Researcher: The target is a phage protein from Paenibacillaceae.

Target sequence: MSDFTVIFTDDTELAEHEAVNKGYRNDVFVKIQEDYYNLKVYDIVRLKQDFESEVEAYGYYSVEPNLVLVTEVSTDNVMKIIAQLYEDGYFHHLKPVDKKIFDLV

Starting nanobody, numbered sequentially: QVQLVESGGGLAKPGGSLRLSCVATGTLSSGGNKGWYRQAPGKDRELVAEINHRGRTKYADSVKGRFTISRDDAKNAVYLQMSDLKSEDTAVYYCNIKDFSVRGGRGTITDYWGQGTRVTVSS

Computed backbone of the complex, before any changes:
């Protein structure tokens, strides 16, 4: 198994509390070799609200390829799920992020 | 307790520009939609512009191409850049920020409104 590193750009307890409360986190990066991958992690309750809101406003919700749906957007749960995603080859299907955007975070 | 403070309104001439700002005080999550509404005397409040947490925007037809909404979640702020102002844009402009929570497995939306900032466009 190859190594991977999980990076939360804001890894404070306040950031985790906010993520769990709003059901969404997008500051999650996974480093694999020289590449970085961003994940947008959603709770199902949050995703349902976003779907309904965007369908009402725009007629549809476009699902991004890096969207991951979980039972809770806690740090521990996100870490467990990323390990499983890595084992399942999930990141082979994603484009890595531009390093300059990551450097600005 | 969350309060929204609008600024940047005032008097402008036709063709002029104004930038409205709205900053939230207190604890507010960055996860909800932010927007601007306006109400002219004797008329209903109407949506001017809205931006969601994914950066998608919606504009009233009457302001498309002239107004631009943006948000800065680090500052708990939403902005409205108003260009090519017309007399029809005269109104009180209200900031709206939605706060969304999934606690207890149930989504809850709380709407926060500013007190309004007056924009007057006259020759």
């Amino acid at each position: 198994m190859s190594d991977f590193t999980v990076i939360f750009t804001d890894d404070t307890e306040l950031a985790e509390h906010e993520a769990v409360n709003k059901g969404y986190r997008n500051d999650v990066f996974v480093k694999i070799q020289e590449d970085y991958y961003n994940l947008k992690v959603y709770d199902i309750v949050r995703l349902k609200q976003d779907f309904e809101s965007e369908v009402e406003a725009y007629g549809y919700y476009s699902v991004e390829p890096n969207l991951v749906l979980v039972t809770e957007v806690s740090t521990d749960n996100v870490m467990k799920i990323i390990a499983q995603l890595y084992e399942d080859g999930y990141f082979h299907h994603l484009k890595p992020v531009d390093k300059k955007i990551f450097d600005l975070v | 307790q969350v309060q929204l403070v609008e600024s940047g309104g005032g008097l402008a001439k036709p063709g002029g520009s104004l930038r409205l700002s709205c900053v939230a005080t207190g604890t507010l999550s960055s996860g909800g939609n932010k927007g601007w509404y306006r109400q002219a005397p004797g008329k209903d409040r109407e949506l001017v512009a809205e931006i969601n947490h994914r950066g998608r925007t919606k504009y009233a037809d009457s302001v498309k191409g002239r107004f631009t909404i943006s948000r800065d979640d680090a500052k708990n702020a939403v902005y409205l850049q108003m260009s090519d102002l017309k007399s029809e844009d005269t109104a009180v402009y209200y900031c709206n920020i939605k706060d969304f929570s999934v606690r207890g497995g149930r989504g809850t939306i709380t709407d926060y409104w500013g007190q309004g900032t007056r924009v007057t466009v006259s020759s």

Modeller: All structures and outcomes here are computed predictions, not measurements.

Researcher: Assume R106E is introduced in the binder's CDR3. Is binding predicted to drop?

Modeller: No, it's predicted to rise. Both arginine and glutamate only graze target Val45, so the contacts don't explain the gain. This design becomes the template, the best so far, on which further mutations are made.

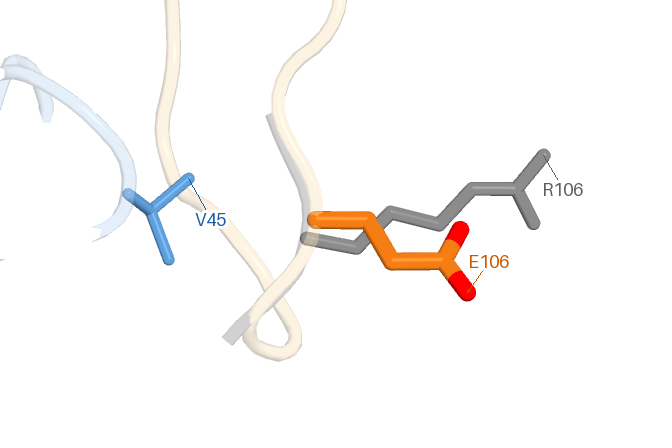
R106E beside target Val45, with the old side chain gray, the new one orange and the target's residues blue. Each close-up shows one of several predicted models, with close polar atoms joined by dashes; a bond that most other predictions lack is treated as absent in the text.

Researcher: Should I expect L28D+S101Q to leave binding intact, or change it?

Modeller: Change it, for the better, in the prediction. In CDR1, Leu28 has no steady contact, whereas Asp28 makes backbone hydrogen bonds to target Glu18 and Lys22, despite the nearby negative charges of target Asp10 and Glu18. In CDR3, Gln101 gives up serine's hydrogen bond to target Asn21. Among other shifts, binder Thr108 gains a backbone bond to target Gln49. Neither mutation can take sole credit, and both enter the template.

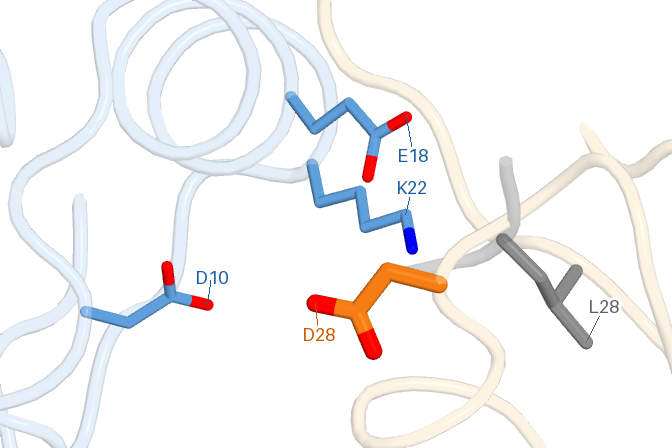
L28D near target Asp10, Glu18 and Lys22, with the old binder laid onto the new pose.

Researcher: Frankly, is R56P bad news for binding?

Modeller: Yes, predicted binding suffers badly, and no reliable pose emerges. Arg56 in CDR2 forms a salt bridge with target Glu54, and both packs against and hydrogen-bonds to target Tyr58 and Tyr60. Proline lacks that charge and reach, and may also distort the loop.

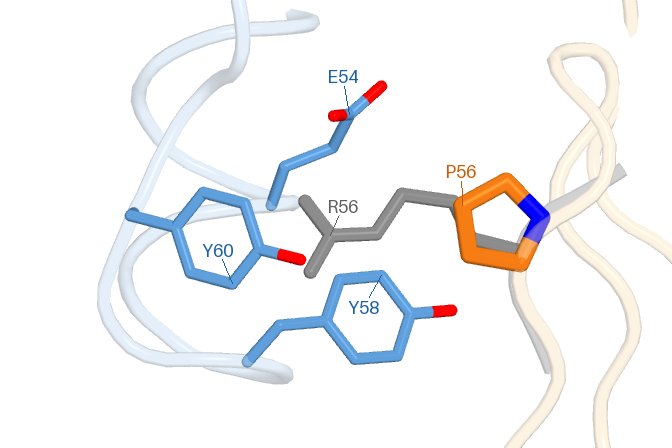
R56P with target Glu54, Tyr58 and Tyr60.

Researcher: Imagine a design that differs from the template only by D28Q+F100E. How would its affinity compare?

Modeller: Predicted affinity is far lower, with no trustworthy placement. In the template, Asp28 bonds to target Glu18 and Lys22, while Phe100 in CDR3 rests on target Arg46 and Gln49. Losing that ring may cost more than glutamate could recover from the target's arginine, but the two mutations aren't separated.

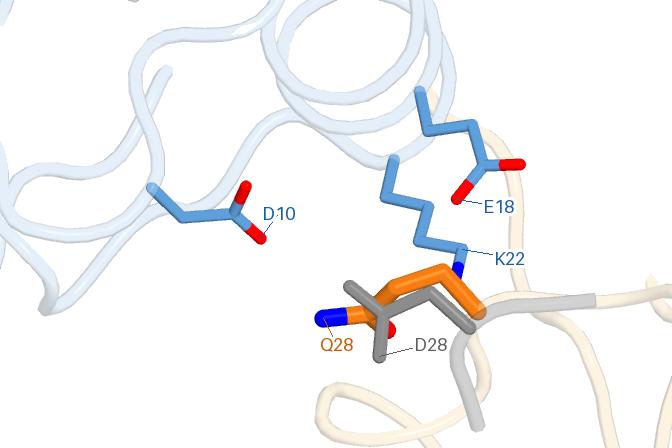
D28Q near target Asp10, Glu18 and Lys22, with the variant laid onto the earlier design's pose.

Researcher: Assume Q101L+G107A goes in. Is binding predicted to drop?

Modeller: Yes, it's predicted to drop. Both CDR3 positions go from glancing contact to packing, Leu101 on target Asn21 and Ala107 on target Gln49. However, binder Thr108 loses its backbone hydrogen bond to that glutamine. The added packing may not repay a disturbed loop.

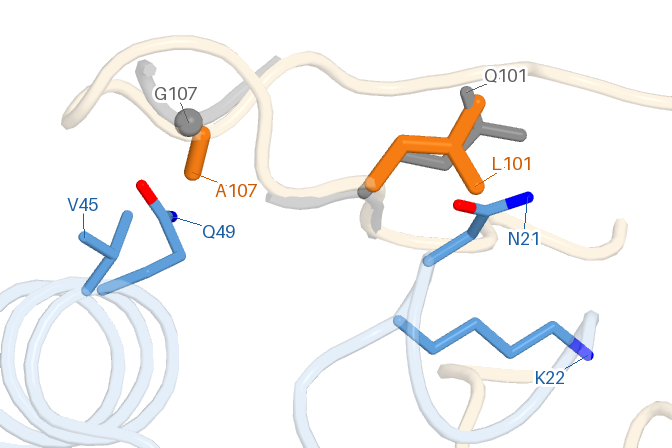
Q101L+G107A with target Asn21, Lys22, Val45 and Gln49.

Researcher: Should I expect S29L+N33P to leave binding as it is?

Modeller: No, expect a change for the better. In CDR1, Ser29 brushes target Lys22, while Leu29 has no steady partner. Binder position 33 skims target Ser53 either way, but binder Phe100 now packs against that serine. Proline restricts the backbone and might help shape the loop, though the leucine could also contribute. Both join the template.

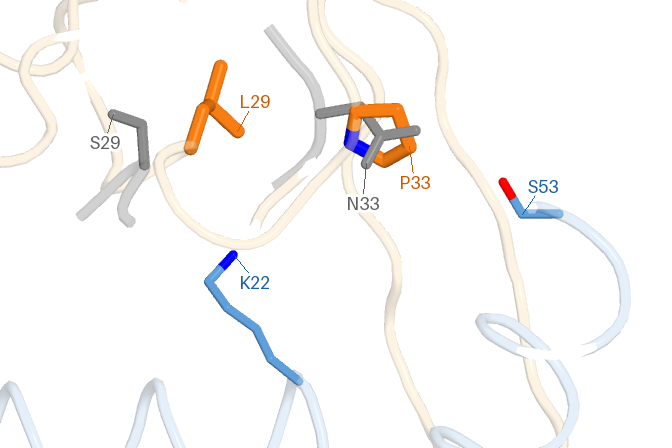
S29L+N33P with target Lys22 and Ser53.

Researcher: Is R56F+F100Y bad news for binding?

Modeller: Yes, modelled binding suffers. Binder Phe56 lies against target Glu54 and Tyr58, but arginine's salt bridge and hydrogen bonds are gone. Binder Tyr100 keeps the packing on target Arg46 and Gln49, and hydrogen-bonds to target Ser53. Removing a positive charge beside a glutamate seems the likelier cost.

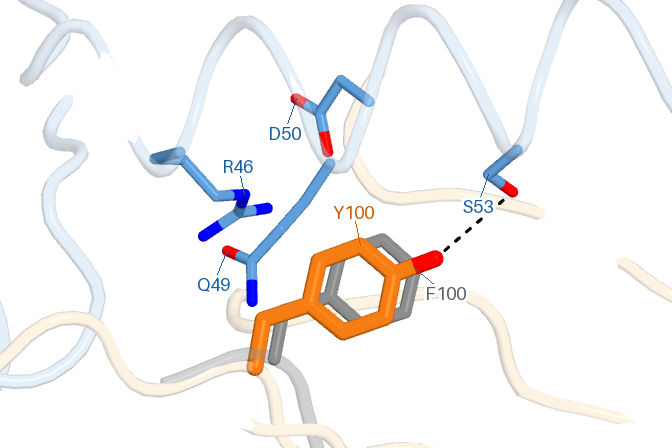
F100Y with target Arg46, Gln49, Asp50 and Ser53.

Researcher: Imagine the template with only K58W+G105F added. How would affinity compare?

Modeller: It's predicted to be far lower, with no dependable pose. Lys58 in CDR2 originally sits against target Ala57, and Gly105 in CDR3 just reaches target Val45. Large aromatic rings might crowd either spot, or the loop may need glycine's flexibility.

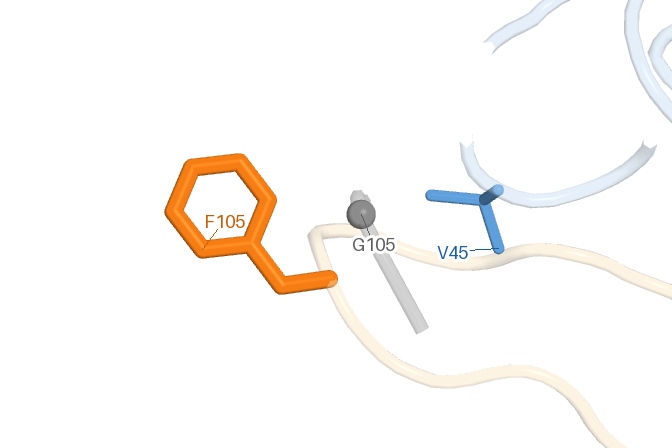
G105F near target Val45, with the variant laid onto the earlier design's pose.

Researcher: Suppose D28V+F100L is introduced. Does predicted binding drop?

Modeller: Yes, it's predicted to drop sharply. Binder Val28 loses the backbone bond to target Lys22. Binder Phe100 spans target Arg46, Gln49 and Ser53, whereas leucine reaches only the arginine, suggesting that a broad ring covers this helix better. Binder Arg56 also loses some contact with target Tyr58 and Tyr60, so the blame may be shared.

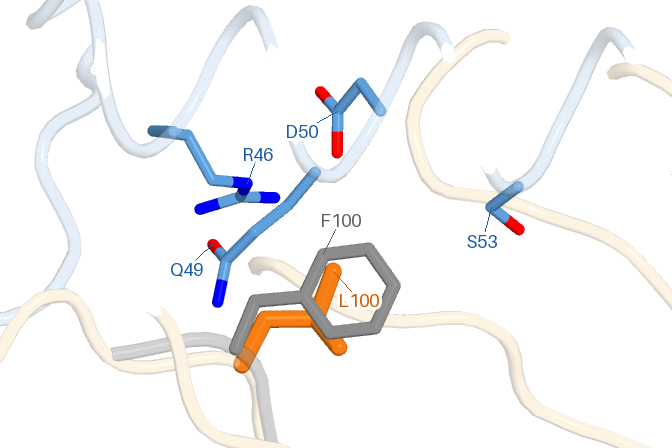
F100L with target Arg46, Gln49, Asp50 and Ser53.

Researcher: Should I expect D99E+F100Y to leave binding intact, or change it?

Modeller: Leave it about intact, by the prediction. In CDR3, the longer Glu99 packs against target Lys22, which aspartate only grazes, but it also nears the like-charged target Glu18. Binder Tyr100 holds target Arg46 and Gln49 while losing the packing on Ser53. Tyrosine looks tolerable here, but the template stays unchanged.

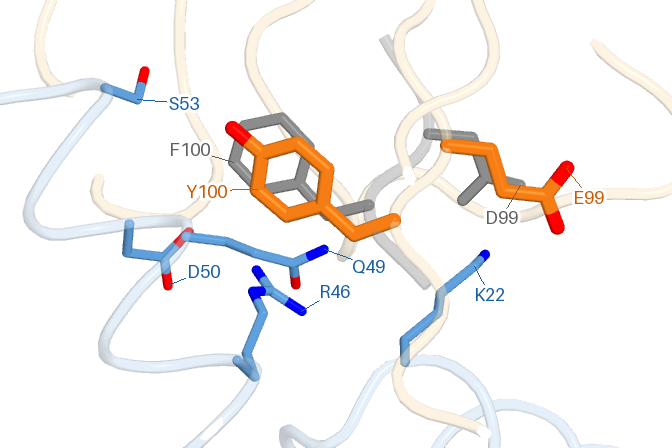
D99E+F100Y with target Lys22, Arg46, Gln49, Asp50 and Ser53.

Researcher: Plainly, is G55R bad news for binding?

Modeller: No, good news: predicted binding rises. Neither residue at this CDR2 position contacts the target steadily, so the effect appears indirect. Binder Thr27 gains a hydrogen bond to target Lys22, binder Ser30 a backbone bond to target Arg46, and binder His53 packing on target Asp50. Binder Asp28 and Arg56 each give up some contact. The template now carries Arg55.

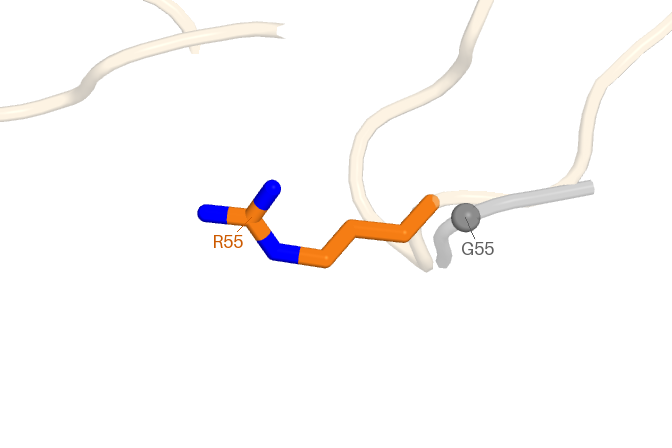
G55R, with no target residue close enough to be drawn.

Researcher: Imagine a design differing from that template only by G31D+T57L. How would its affinity compare?

Modeller: Its predicted affinity is lower. Asp31 in CDR1 keeps glycine's backbone bond to target Arg46 and adds salt bridges to target Lys22 and Arg46. Yet binder Thr27, Asp28 and Ser30 lose bonds to those same residues, so the newcomer may be displacing its neighbours. In CDR2, position 57 only brushes target Tyr58 either way.

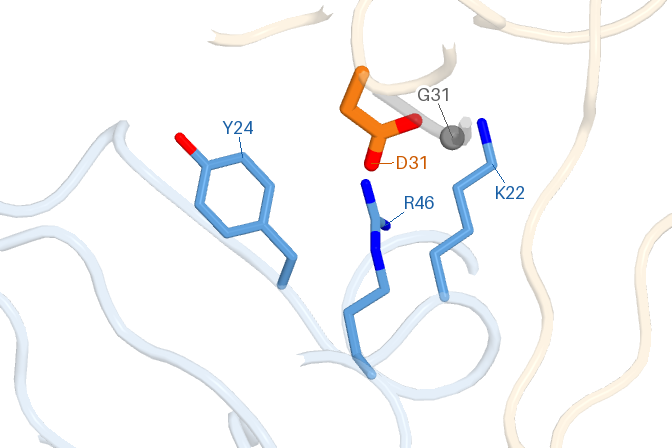
G31D with target Lys22, Tyr24 and Arg46.

Researcher: Assume R54Y+F100Y is introduced. Is binding predicted to drop?

Modeller: Yes, the predicted drop is steep, leaving no credible pose. Arg54 in CDR2 forms salt bridges with target Glu54 and Glu64, lies against target Tyr61 and bonds to the backbone of target Ser62. Tyrosine cannot pair those charges. Since F100Y is tolerated alongside D99E, losing the arginine is the likelier cause.

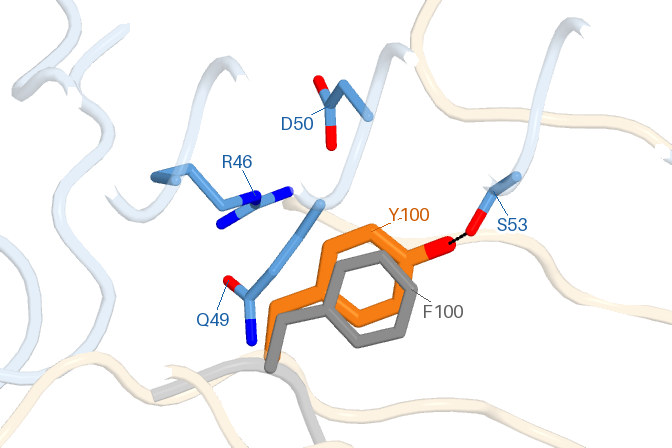
F100Y with target Arg46, Gln49, Asp50 and Ser53.

Researcher: Should I expect E50M+H53V to preserve binding, or change it?

Modeller: Change it, much for the worse, in the prediction. His53 in CDR2 packs against target Tyr24 and Asp50 and hydrogen-bonds to target Tyr42 and Asp50. Valine, with no polar group, keeps only the contact with target Tyr24. Binder position 50 stays marginal near target Ala57 and Tyr58, so the histidine probably matters more.

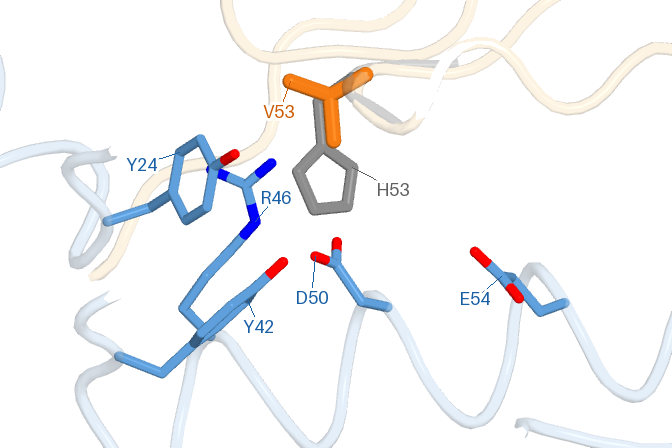
H53V with target Tyr24, Tyr42, Arg46, Asp50 and Glu54.

Researcher: Is G31N by itself bad news?

Modeller: Yes, computed binding suffers. Binder Asn31 retains the backbone bond to target Arg46 and adds packing there and on target Lys22. As in the G31D design, binder Thr27, Asp28 and Ser30 lose bonds to them. A neutral residue doing the same suggests that the trouble is having a side chain here, whatever its charge.

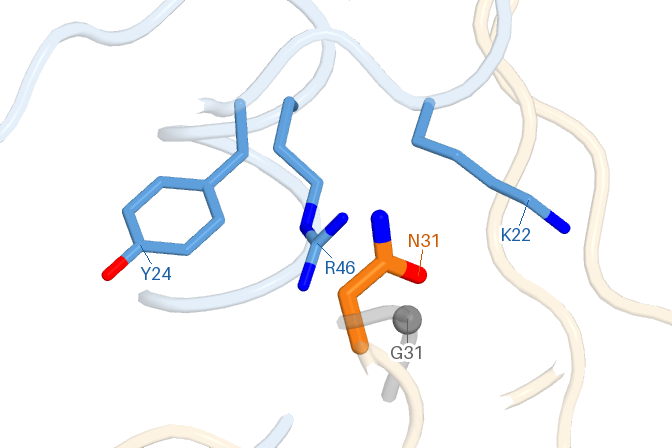
G31N with target Lys22, Tyr24 and Arg46.

Researcher: Picture the template changed only by T57L+F100M. How would affinity compare?

Modeller: Modelled affinity is far lower. Binder Phe100 covers target Arg46, Gln49, Asp50 and Ser53, while flexible methionine misses the aspartate and serine. The contacts gained with G55R vanish too. Binder position 57 still only skims target Tyr58, which points toward the lost ring without clearing T57L.

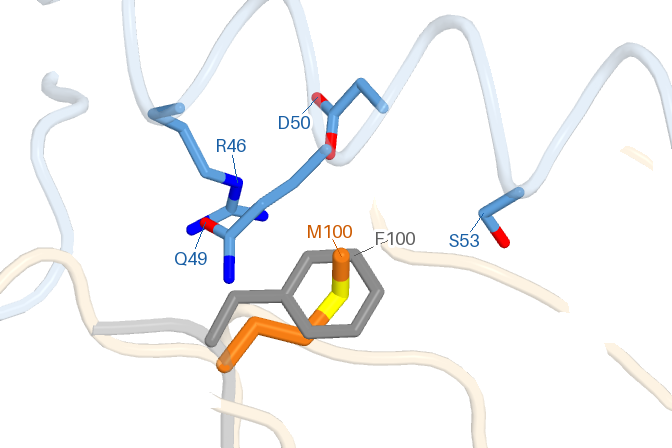
F100M with target Arg46, Gln49, Asp50 and Ser53.

Researcher: Assume G31A+K58S goes in. Is binding predicted to drop?

Modeller: Yes, it's predicted to drop a long way. Binder Ala31 keeps the backbone bond to target Arg46, yet the same neighbouring CDR1 bonds break, so even a methyl group may be too much. Binder Ser58 also loses lysine's packing on target Ala57, which could add to the damage.

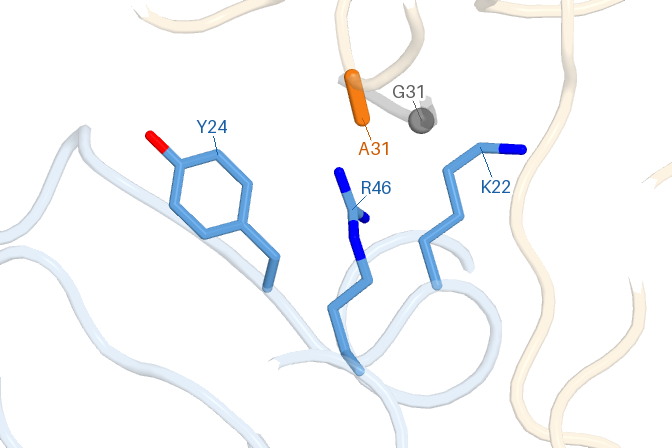
G31A with target Lys22, Tyr24 and Arg46.

Researcher: Should I expect D99S to leave binding intact, or change it?

Modeller: Expect a change for the worse. In this template, Asp99 forms a salt bridge with target Lys22, while the short, neutral serine finds no steady partner. The contacts gained with G55R also disappear. A negative charge here probably helps hold that lysine in place.

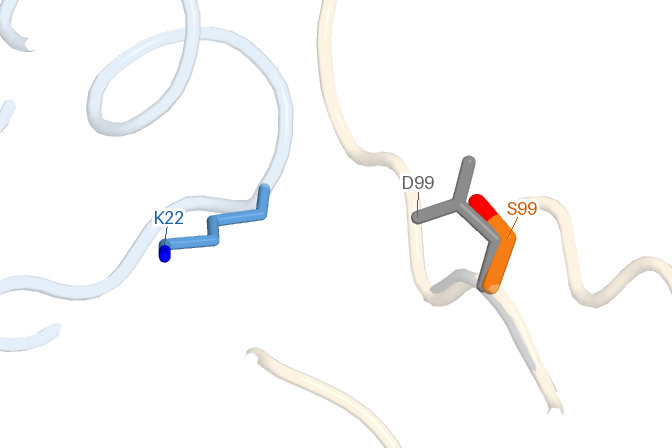
D99S beside target Lys22.

Researcher: Is S30Y+F100L bad news for binding?

Modeller: Yes, predicted binding suffers greatly, and the binder has no convincing pose. In the template, Ser30 makes a backbone bond to target Arg46, which binder Phe100 also covers. Tyrosine might crowd that spot while leucine covers less of the helix, but their shares can't be separated.

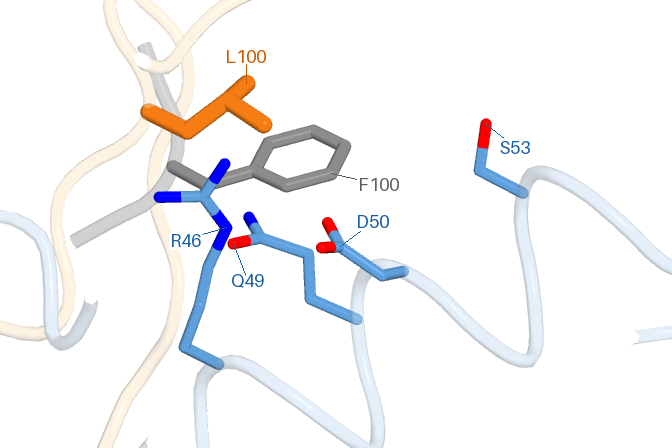
F100L with target Arg46, Gln49, Asp50 and Ser53.

Researcher: Which design comes out best overall?

Modeller: The template carrying L28D+S29L+N33P+G55R+S101Q+R106E. It is predicted to bind far better than the start, with a confidently modelled interface.

Final sequence: QVQLVESGGGLAKPGGSLRLSCVATGTDLSGGPKGWYRQAPGKDRELVAEINHRRRTKYADSVKGRFTISRDDAKNAVYLQMSDLKSEDTAVYYCNIKDFQVRGGEGTITDYWGQGTRVTVSS

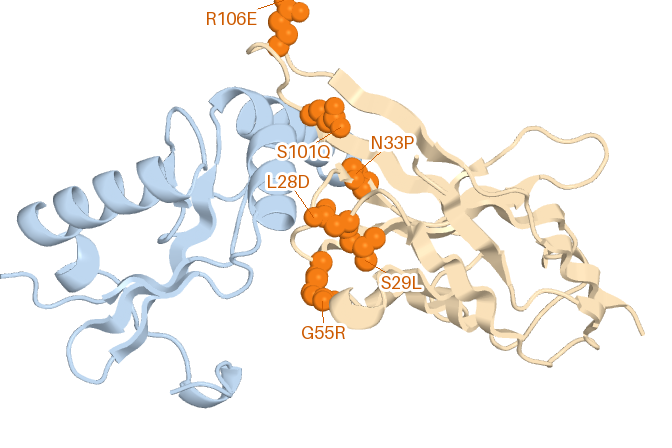
The whole final complex, with the target pale blue, the binder pale orange and the side chains that differ from the start as orange spheres.

Researcher: What does this target want from a binder?

Modeller: In CDR2, the predictions favor long, positive side chains facing the target's acids: binder Arg54 for target Glu54 and Glu64, and binder Arg56 for target Glu54, Tyr58 and Tyr60. They also favor a hydrogen-bonding ring, binder His53, beside target Tyr42 and Asp50.

In CDR3, they favor an aromatic ring at position 100, lying along the target helix from Arg46 to Ser53. Binder Val102 packs near target Val45 and pairs backbones with target Asn21, though no mutation tests it. Around target Lys22, they favor acidic binder residues at 28 and 99, with glycine at binder position 31 apparently leaving room for CDR1's hydrogen bonds.

They argue against replacing those CDR2 arginines or the histidine, non-aromatic residues at binder position 100, and side chains at 31. Both designs that replace binder Lys58 also fare badly, though much of this evidence comes from paired mutations. Predicted gains can arise at positions with little direct contact, and a new contact is best judged by what its neighbours lose.